# Recognizing a hydrophobic patch with acidic edges on VirB7

The type IV secretion system putative lipoprotein VirB7 of *Aliivibrio* presents a mixed surface: nonpolar side chains from helices and strands, bordered by glutamates and exposed backbone. An antibody Fv binding here must cover the oily patch while compensating any polar groups that it screens from water.

Target sequence: MKKLILTALSVLILSGCASNEQQQEIEMLADYRASILASSLPLEMGPLTLIQVKEKQGVVEMIFLDSGNGEISTNQIIEQSITTYCGSKEIRPVLKKGVAYRYLIRNARGQKQNDIFVNEQSCLDRKPTEEE

Starting Fv: VH: EVQLVQSGAEVKKPGESLKISCKGSGYDFSKASVGWVRQMPGKGLEWMGIIHLLIIMLRYSPSFQGQVTISADKSITTAYLQWSSLKASDTAMYYCARAGIGKSGGLQYWGQGTLVTVSS VL: DIVMTQTPLSSPVTLGQPASISCRSSQSLLHSSGTNYLSWLQQRPGQPPRLLIYKASNRFSGVPDRFSGSGAGTDFTLKISRVEAEDVGVYYCMQTLQLPYTFGGGTKVEIK

A model of the two together, with the target as the first chain:
């Protein structure tokens, strides 16, 4: 988990003869995306409630509260979300520009249940479909 | 006035693909969620899955995971339900429904339904 | 999955008389906020379902006040105070506390 976060940030920083201007553009885009999401909070999605969205160093951090004990595992939710983001005409271009998304899910007792990052590397790491 | 308008009835053979649509109007489509519900002939309602459009998040019922694909295109305010290979047991009425924006809960507005008939 | 059980399966009713439909869940629908996440849907013959009641007792917009919901925890009731001809159809309870959302088996209301 932290390796994906550090890898995304490290790639940006290590490629990062990239100008301050490039990092600032990533952060502004992430902040804009976060602001749009934050304007609709809280958002109930069955057992998950999205309670906070903020930008942090080019990452759109989404904080969820999981109040249910549903049969659909949190890992299934995360895998479905990665697949959806990588194929999204809306989100994939944002990932390619260097923005990342963080899904931080806490249970009803406030404990961290999952902490997943989705970035362009997440999409590149997936097995490509051999056909169209 | 919130409306969900679904694509027309389909008659298909087993093994064929199909993509049915649900077009929303009268609300901010991009902030809502669209769920899909199956009703087999003479049977009750079964929740299939939901796409949360604001954050682009899919959730499937375990019974339908891997059986269908749910997607959406915000630019034309349309959600989709898709099969790669239909079975005769997929014969049913399929409804889309909008979940509330915010804390209203449940499936508030429903499409008219799309009848899918799969027979040899 | 939360199992939802409705009774009766069929409710023939004389016009103008009340109808009462029960829904029982296999586990509590009470959220920590104090809200019961139970909805009631109506499906008239040949029509899609429509929302009647949400959060156990709140009538959705446009629903006549002859429809009322009550109950908490695992036991819920939909009442129609005076059944009209347009009330013929199948009624479903639905829990929205956790995924997958689940429905009761339905109760058919019909005129004697």

The prefixes H: and L: mark the binder's heavy and light chains, and target residues have no prefix. Numbering is sequential along each chain. All structures and binding outcomes here are computed, not measured. Each variant is compared with the parent sequence, the best design up to that point.

## H:p.Ile55Val

In CDR-H2, H:Ile55 lies against Leu37, Met45, Met62 and Phe64, and its backbone hydrogen-bonds to Tyr85. Shortening it to valine reduces predicted binding. No reliable pose emerges, but the missing carbon plausibly leaves this hydrophobic hollow underfilled.

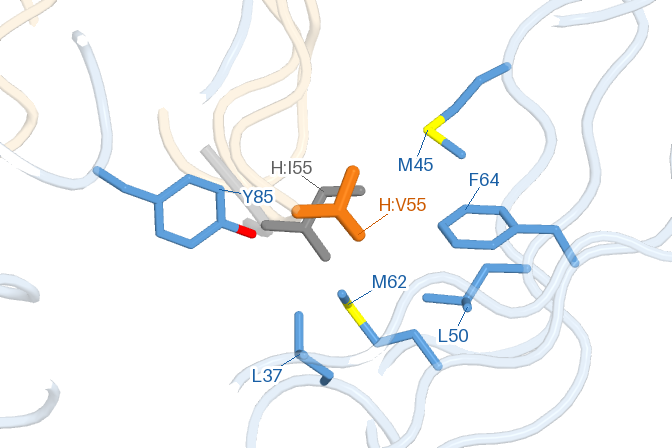
H:p.Ile55Val among Leu37, Met45, Met62, Phe64 and Tyr85, with the old side chain gray, the new one orange and target residues blue. Only one of the repeated predictions is pictured each time, with dashes for its possible hydrogen bonds; the text follows the consensus of the predictions, so the two can differ.

## L:p.Tyr37Gly/L:p.Pro100Leu

L:Tyr37 in CDR-L1 hydrogen-bonds to Glu44, while L:Pro100 in CDR-L3 has no persistent target contact. The variant underperforms in silico and cannot be placed with confidence. Loss of the hydroxyl, altered loop shape or both may be responsible.

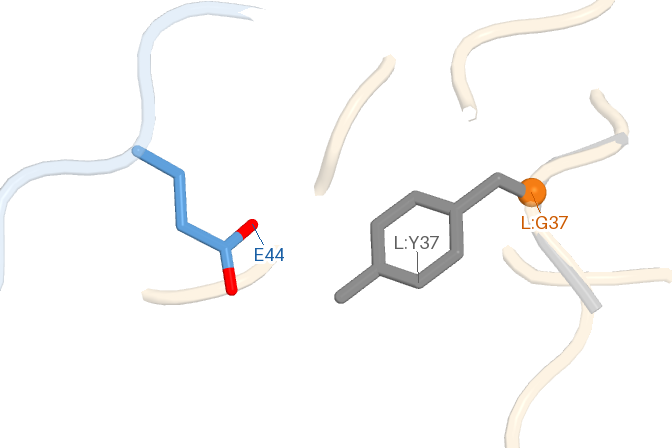
L:p.Tyr37Gly near Glu44, superimposed on the parent's pose.

## H:p.Ile56Val/H:p.Arg59Gly

H:Ile56 rests on the helical residues Thr84, Tyr85 and Ile91, and H:Arg59 grazes Leu48 and Gln80. The calculation disfavors this pair. The bound geometry is uncertain, though valine offers less nonpolar surface and glycine may loosen CDR-H2.

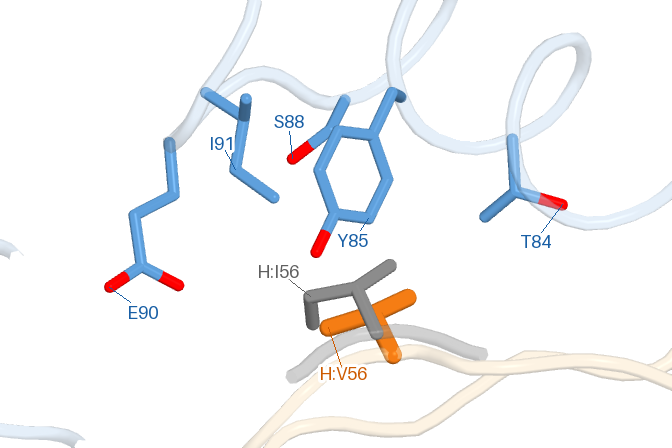
H:p.Ile56Val beside Thr84, Tyr85 and Ile91.

## H:p.Ile56Leu/H:p.Leu58Ile

Two side chains become their isomers: H:Ile56, on the same helical patch, and H:Leu58, which skims Gln80 and Thr84. Predicted binding is improved, and the variant becomes the parent sequence.

H:Leu56 keeps Thr84 and Tyr85, while H:Ile58 settles against Thr84. Elsewhere, H:Leu54 reaches Ser40 and H:Gln65 hydrogen-bonds to Gln76. Moving the branch points probably seats the loop better, although neither change can be credited alone.

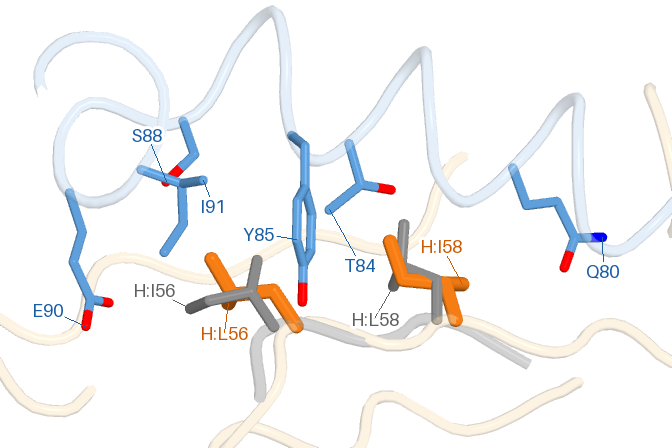
H:p.Ile56Leu/H:p.Leu58Ile with Gln80, Thr84, Tyr85 and Ile91.

## L:p.Leu99Asp

L:Leu99 in CDR-L3 contacts the loop residue Pro47. Aspartate is computed to be favorable and is carried forward.

The Pro47 contact persists. H:Ile58 now meets Gln80 and H:Arg59 hydrogen-bonds to the Met45 backbone, while H:Gln65 loses a bond to Gln80. The benefit may therefore come indirectly, through a small shift of the Fv.

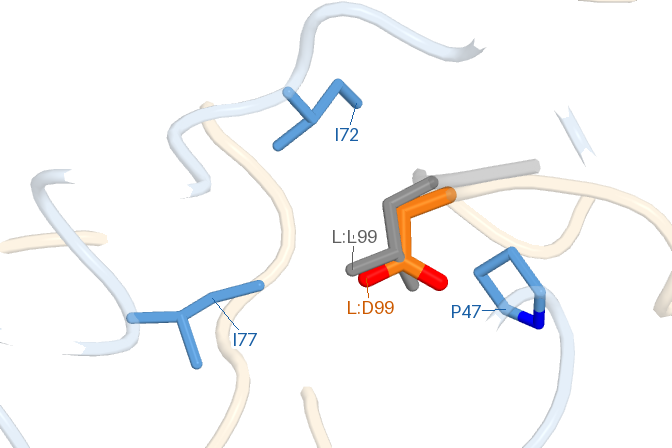
L:p.Leu99Asp near Pro47, Ile72 and Ile77.

## L:p.Thr96Glu

L:Thr96 makes only glancing contact with Gly46 and Pro47. The glutamate variant outperforms the parent sequence in silico and replaces it.

L:Glu96 merely brushes Gly46. H:Ile55 gains Leu50, whereas H:Met57 loses Leu48 and H:Ile58 loses Gln80. These contacts do not clearly explain the improvement.

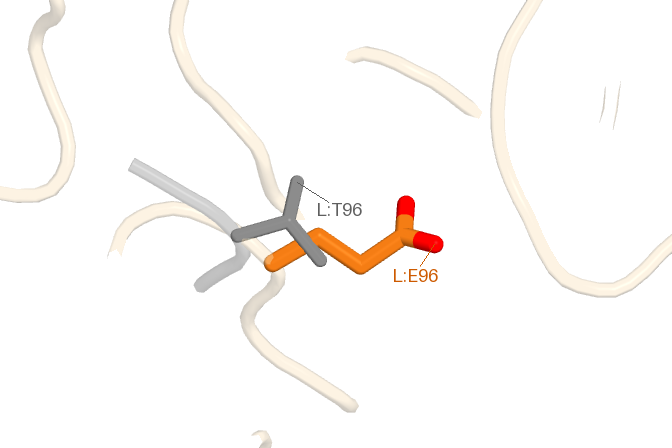
L:p.Thr96Glu, with no target residue close enough to be drawn.

## H:p.Ile58Pro/L:p.Asp99Glu

H:Ile58 sits against Thr84, and L:Asp99 now lightly touches Pro47, Ile72 and Ile77. With proline and glutamate in their places, predicted binding is greatly reduced.

H:Pro58 contacts Gln80 and Thr84, and L:Glu99 contacts Pro47. However, H:Ile55 parts from Leu50, and the hydrogen bonds from H:Arg59 to Met45 and from L:Tyr37 to Glu44 disappear. Proline may distort CDR-H2, but the longer acid could also contribute.

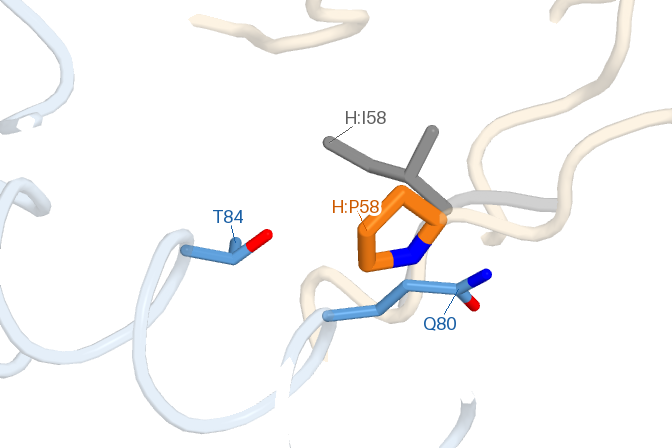
H:p.Ile58Pro beside Gln80 and Thr84.

## H:p.Ser104Arg

H:Ser104 in CDR-H3 lies just within reach of Glu44. Arginine here is expected to hurt.

H:Arg104 bonds through its backbone to Glu44 and also bonds to the Gly46 backbone, while H:Gly102 pairs with the Glu44 main chain. Yet Glu44 loses its hydrogen bond with L:Tyr37 and its salt bridge with L:Lys55, and H:Ile55 loses Leu50. The bulky cation seems to displace better interactions than it supplies.

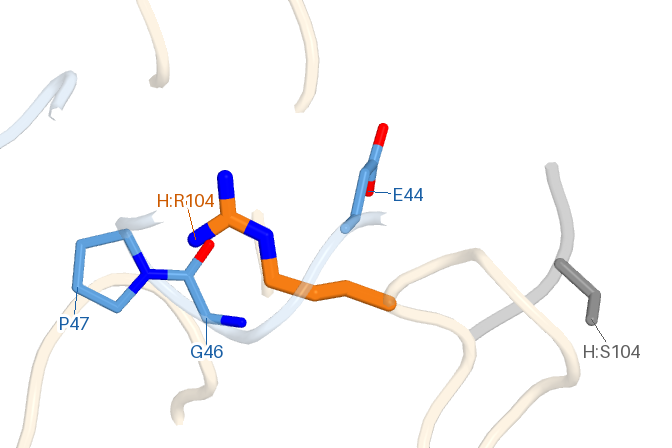
H:p.Ser104Arg near Glu44, Gly46 and Pro47, with the parent superimposed on the variant's pose.

## H:p.Lys103Thr/L:p.Gln98Phe

H:Lys103 has no stable partner on the target, and L:Gln98 leans on Gly70. The calculation favors the pair, and both changes enter the parent sequence.

H:Thr103 hydrogen-bonds to Glu44, as do the backbones of H:Gly102 and H:Ser104, and the serine also bonds to the Gly46 backbone. L:Phe98 only grazes Pro47, and L:Leu97 loses Asn69. A closer fit of CDR-H3 along the strand is a likely reason, though the two changes are not separated.

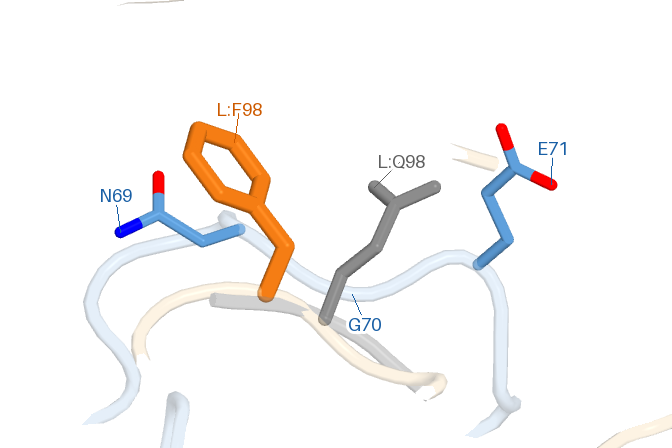
L:p.Gln98Phe near Asn69, Gly70 and Glu71.

## L:p.Lys55Tyr

L:Lys55 in CDR-L2 forms a salt bridge with Glu44. Tyrosine is computed to be unfavorable.

It hydrogen-bonds to Glu44, but H:Gly102 and H:Thr103 lose their bonds to that residue, and H:Arg59 no longer packs against Met45. The positive charge probably helps hold the glutamate where its other partners can reach it.

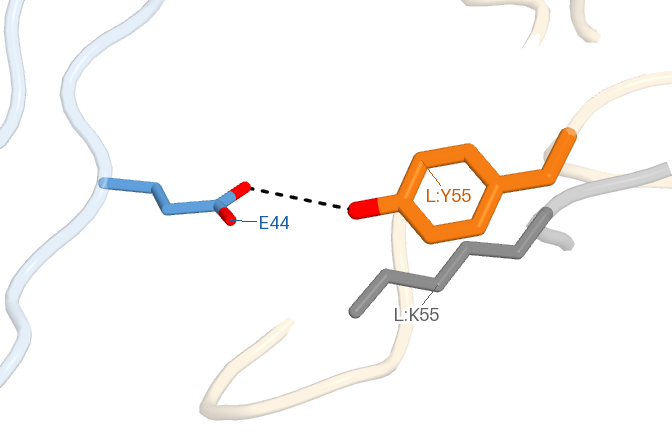
L:p.Lys55Tyr beside Glu44.

## H:p.His52Tyr/H:p.Leu56Trp

H:His52 contacts Met45, and H:Leu56 covers Thr84 and Tyr85. With larger aromatics at both positions, the variant underperforms in silico.

Those contacts survive, and H:Trp56 adds Ile91 and a hydrogen bond to Glu90. Meanwhile H:Met57 loses Tyr103, H:Arg59 loses its packing against Met45, and H:Thr103 touches Glu44 without bonding to it. The added bulk may push neighboring residues out of position.

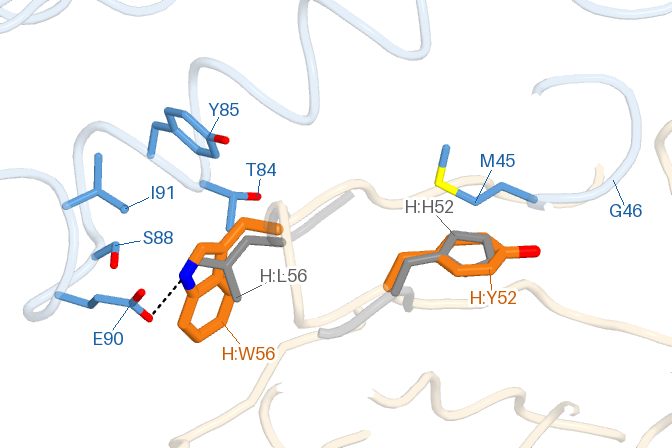
H:p.His52Tyr/H:p.Leu56Trp with Met45, Thr84, Tyr85, Glu90 and Ile91.

## H:p.Thr103His

H:Thr103 hydrogen-bonds to Glu44. With histidine, predicted binding is essentially unchanged, so threonine stays. The ring rests against Glu44 without the bond, suggesting that packing can stand in for it.

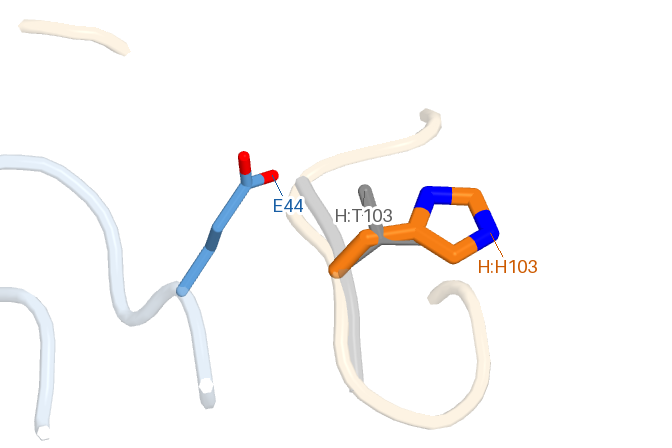
H:p.Thr103His beside Glu44.

## H:p.His52Asp/H:p.Ser104Ala

H:His52 lies on Met45, while H:Ser104 bonds to Glu44 and the Gly46 backbone. This combination is disfavored by the calculation.

H:Asp52 keeps Met45, but H:Ala104 makes no lasting contact, and H:Thr103 trades its hydrogen bond for packing against Pro42 and Glu44. The cost could come from the missing hydroxyl or from placing an acid beside a nonpolar residue.

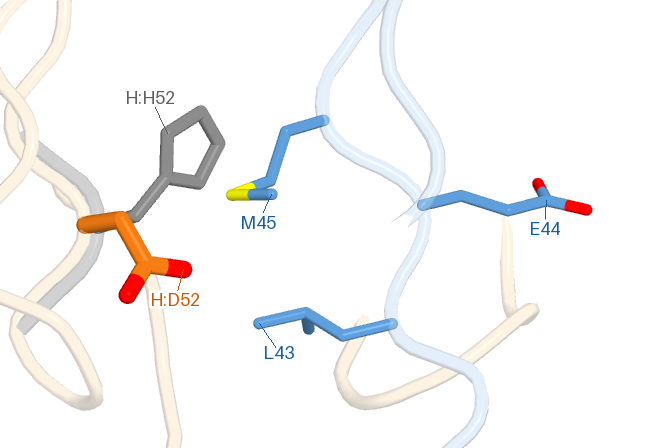
H:p.His52Asp near Leu43, Glu44 and Met45.

## L:p.Phe98Leu

L:Phe98 has only marginal contact with Pro47. Leucine is computed to be about neutral, and phenylalanine is retained. L:Leu98 skims Pro47, Gly68 and Glu71, consistent with a peripheral position that needs no aromatic ring.

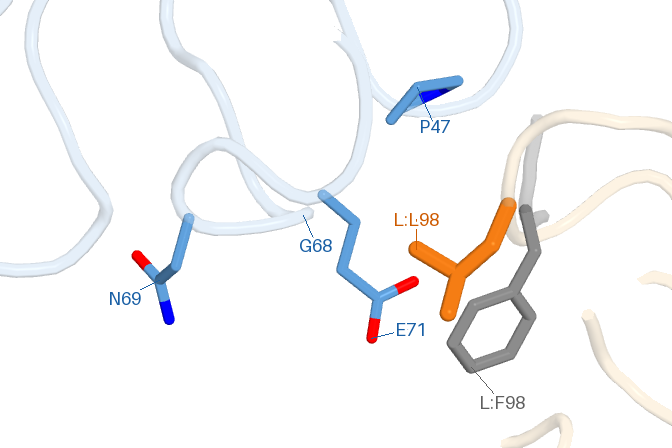
L:p.Phe98Leu near Pro47, Gly68, Asn69 and Glu71.

## The resulting design

The best design combines H:p.Ile56Leu/H:p.Leu58Ile/H:p.Lys103Thr with L:p.Thr96Glu/L:p.Gln98Phe/L:p.Leu99Asp. It far outperforms the starting Fv in silico, and its interface is modelled with confidence.

Final Fv: VH: EVQLVQSGAEVKKPGESLKISCKGSGYDFSKASVGWVRQMPGKGLEWMGIIHLLILMIRYSPSFQGQVTISADKSITTAYLQWSSLKASDTAMYYCARAGIGTSGGLQYWGQGTLVTVSS VL: DIVMTQTPLSSPVTLGQPASISCRSSQSLLHSSGTNYLSWLQQRPGQPPRLLIYKASNRFSGVPDRFSGSGAGTDFTLKISRVEAEDVGVYYCMQELFDPYTFGGGTKVEIK

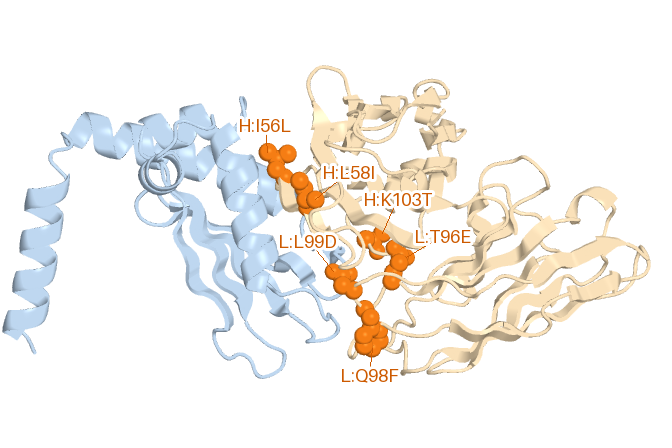
The final complex, with the target pale blue, the binder pale orange and side chains that differ from the start as orange spheres.

## What this target wants from a binder

The predictions favor a nonpolar CDR-H2 of closely fitted shape. H:Ile55 fills the hollow around Met45, Met62 and Phe64, flanked by H:Leu54 and H:Met57, while medium-sized aliphatic residues, H:Leu56 and H:Ile58, meet the helix bearing Gln80, Thr84 and Tyr85.

At the edges, they favor polar partners. Glu44 is held by the charge of L:Lys55, by L:Tyr37 and by the CDR-H3 backbone. H:Arg59, H:Ser104 and L:Tyr101 satisfy the main chain of Met45 and Gly46, and H:Lys74 pairs with Glu90. Acids are preferred at L:96 and L:99 without evident salt bridges, whereas H:103 and L:98 allow some latitude.

The calculations disfavor shortening H:Ile55, placing arginine at H:104 and exchanging L:Lys55 for tyrosine. Paired changes also argue, less directly, against proline, glycine or bulkier aromatics at the CDR-H2 positions tried. A new contact is not expected to help if it disrupts the network already in place.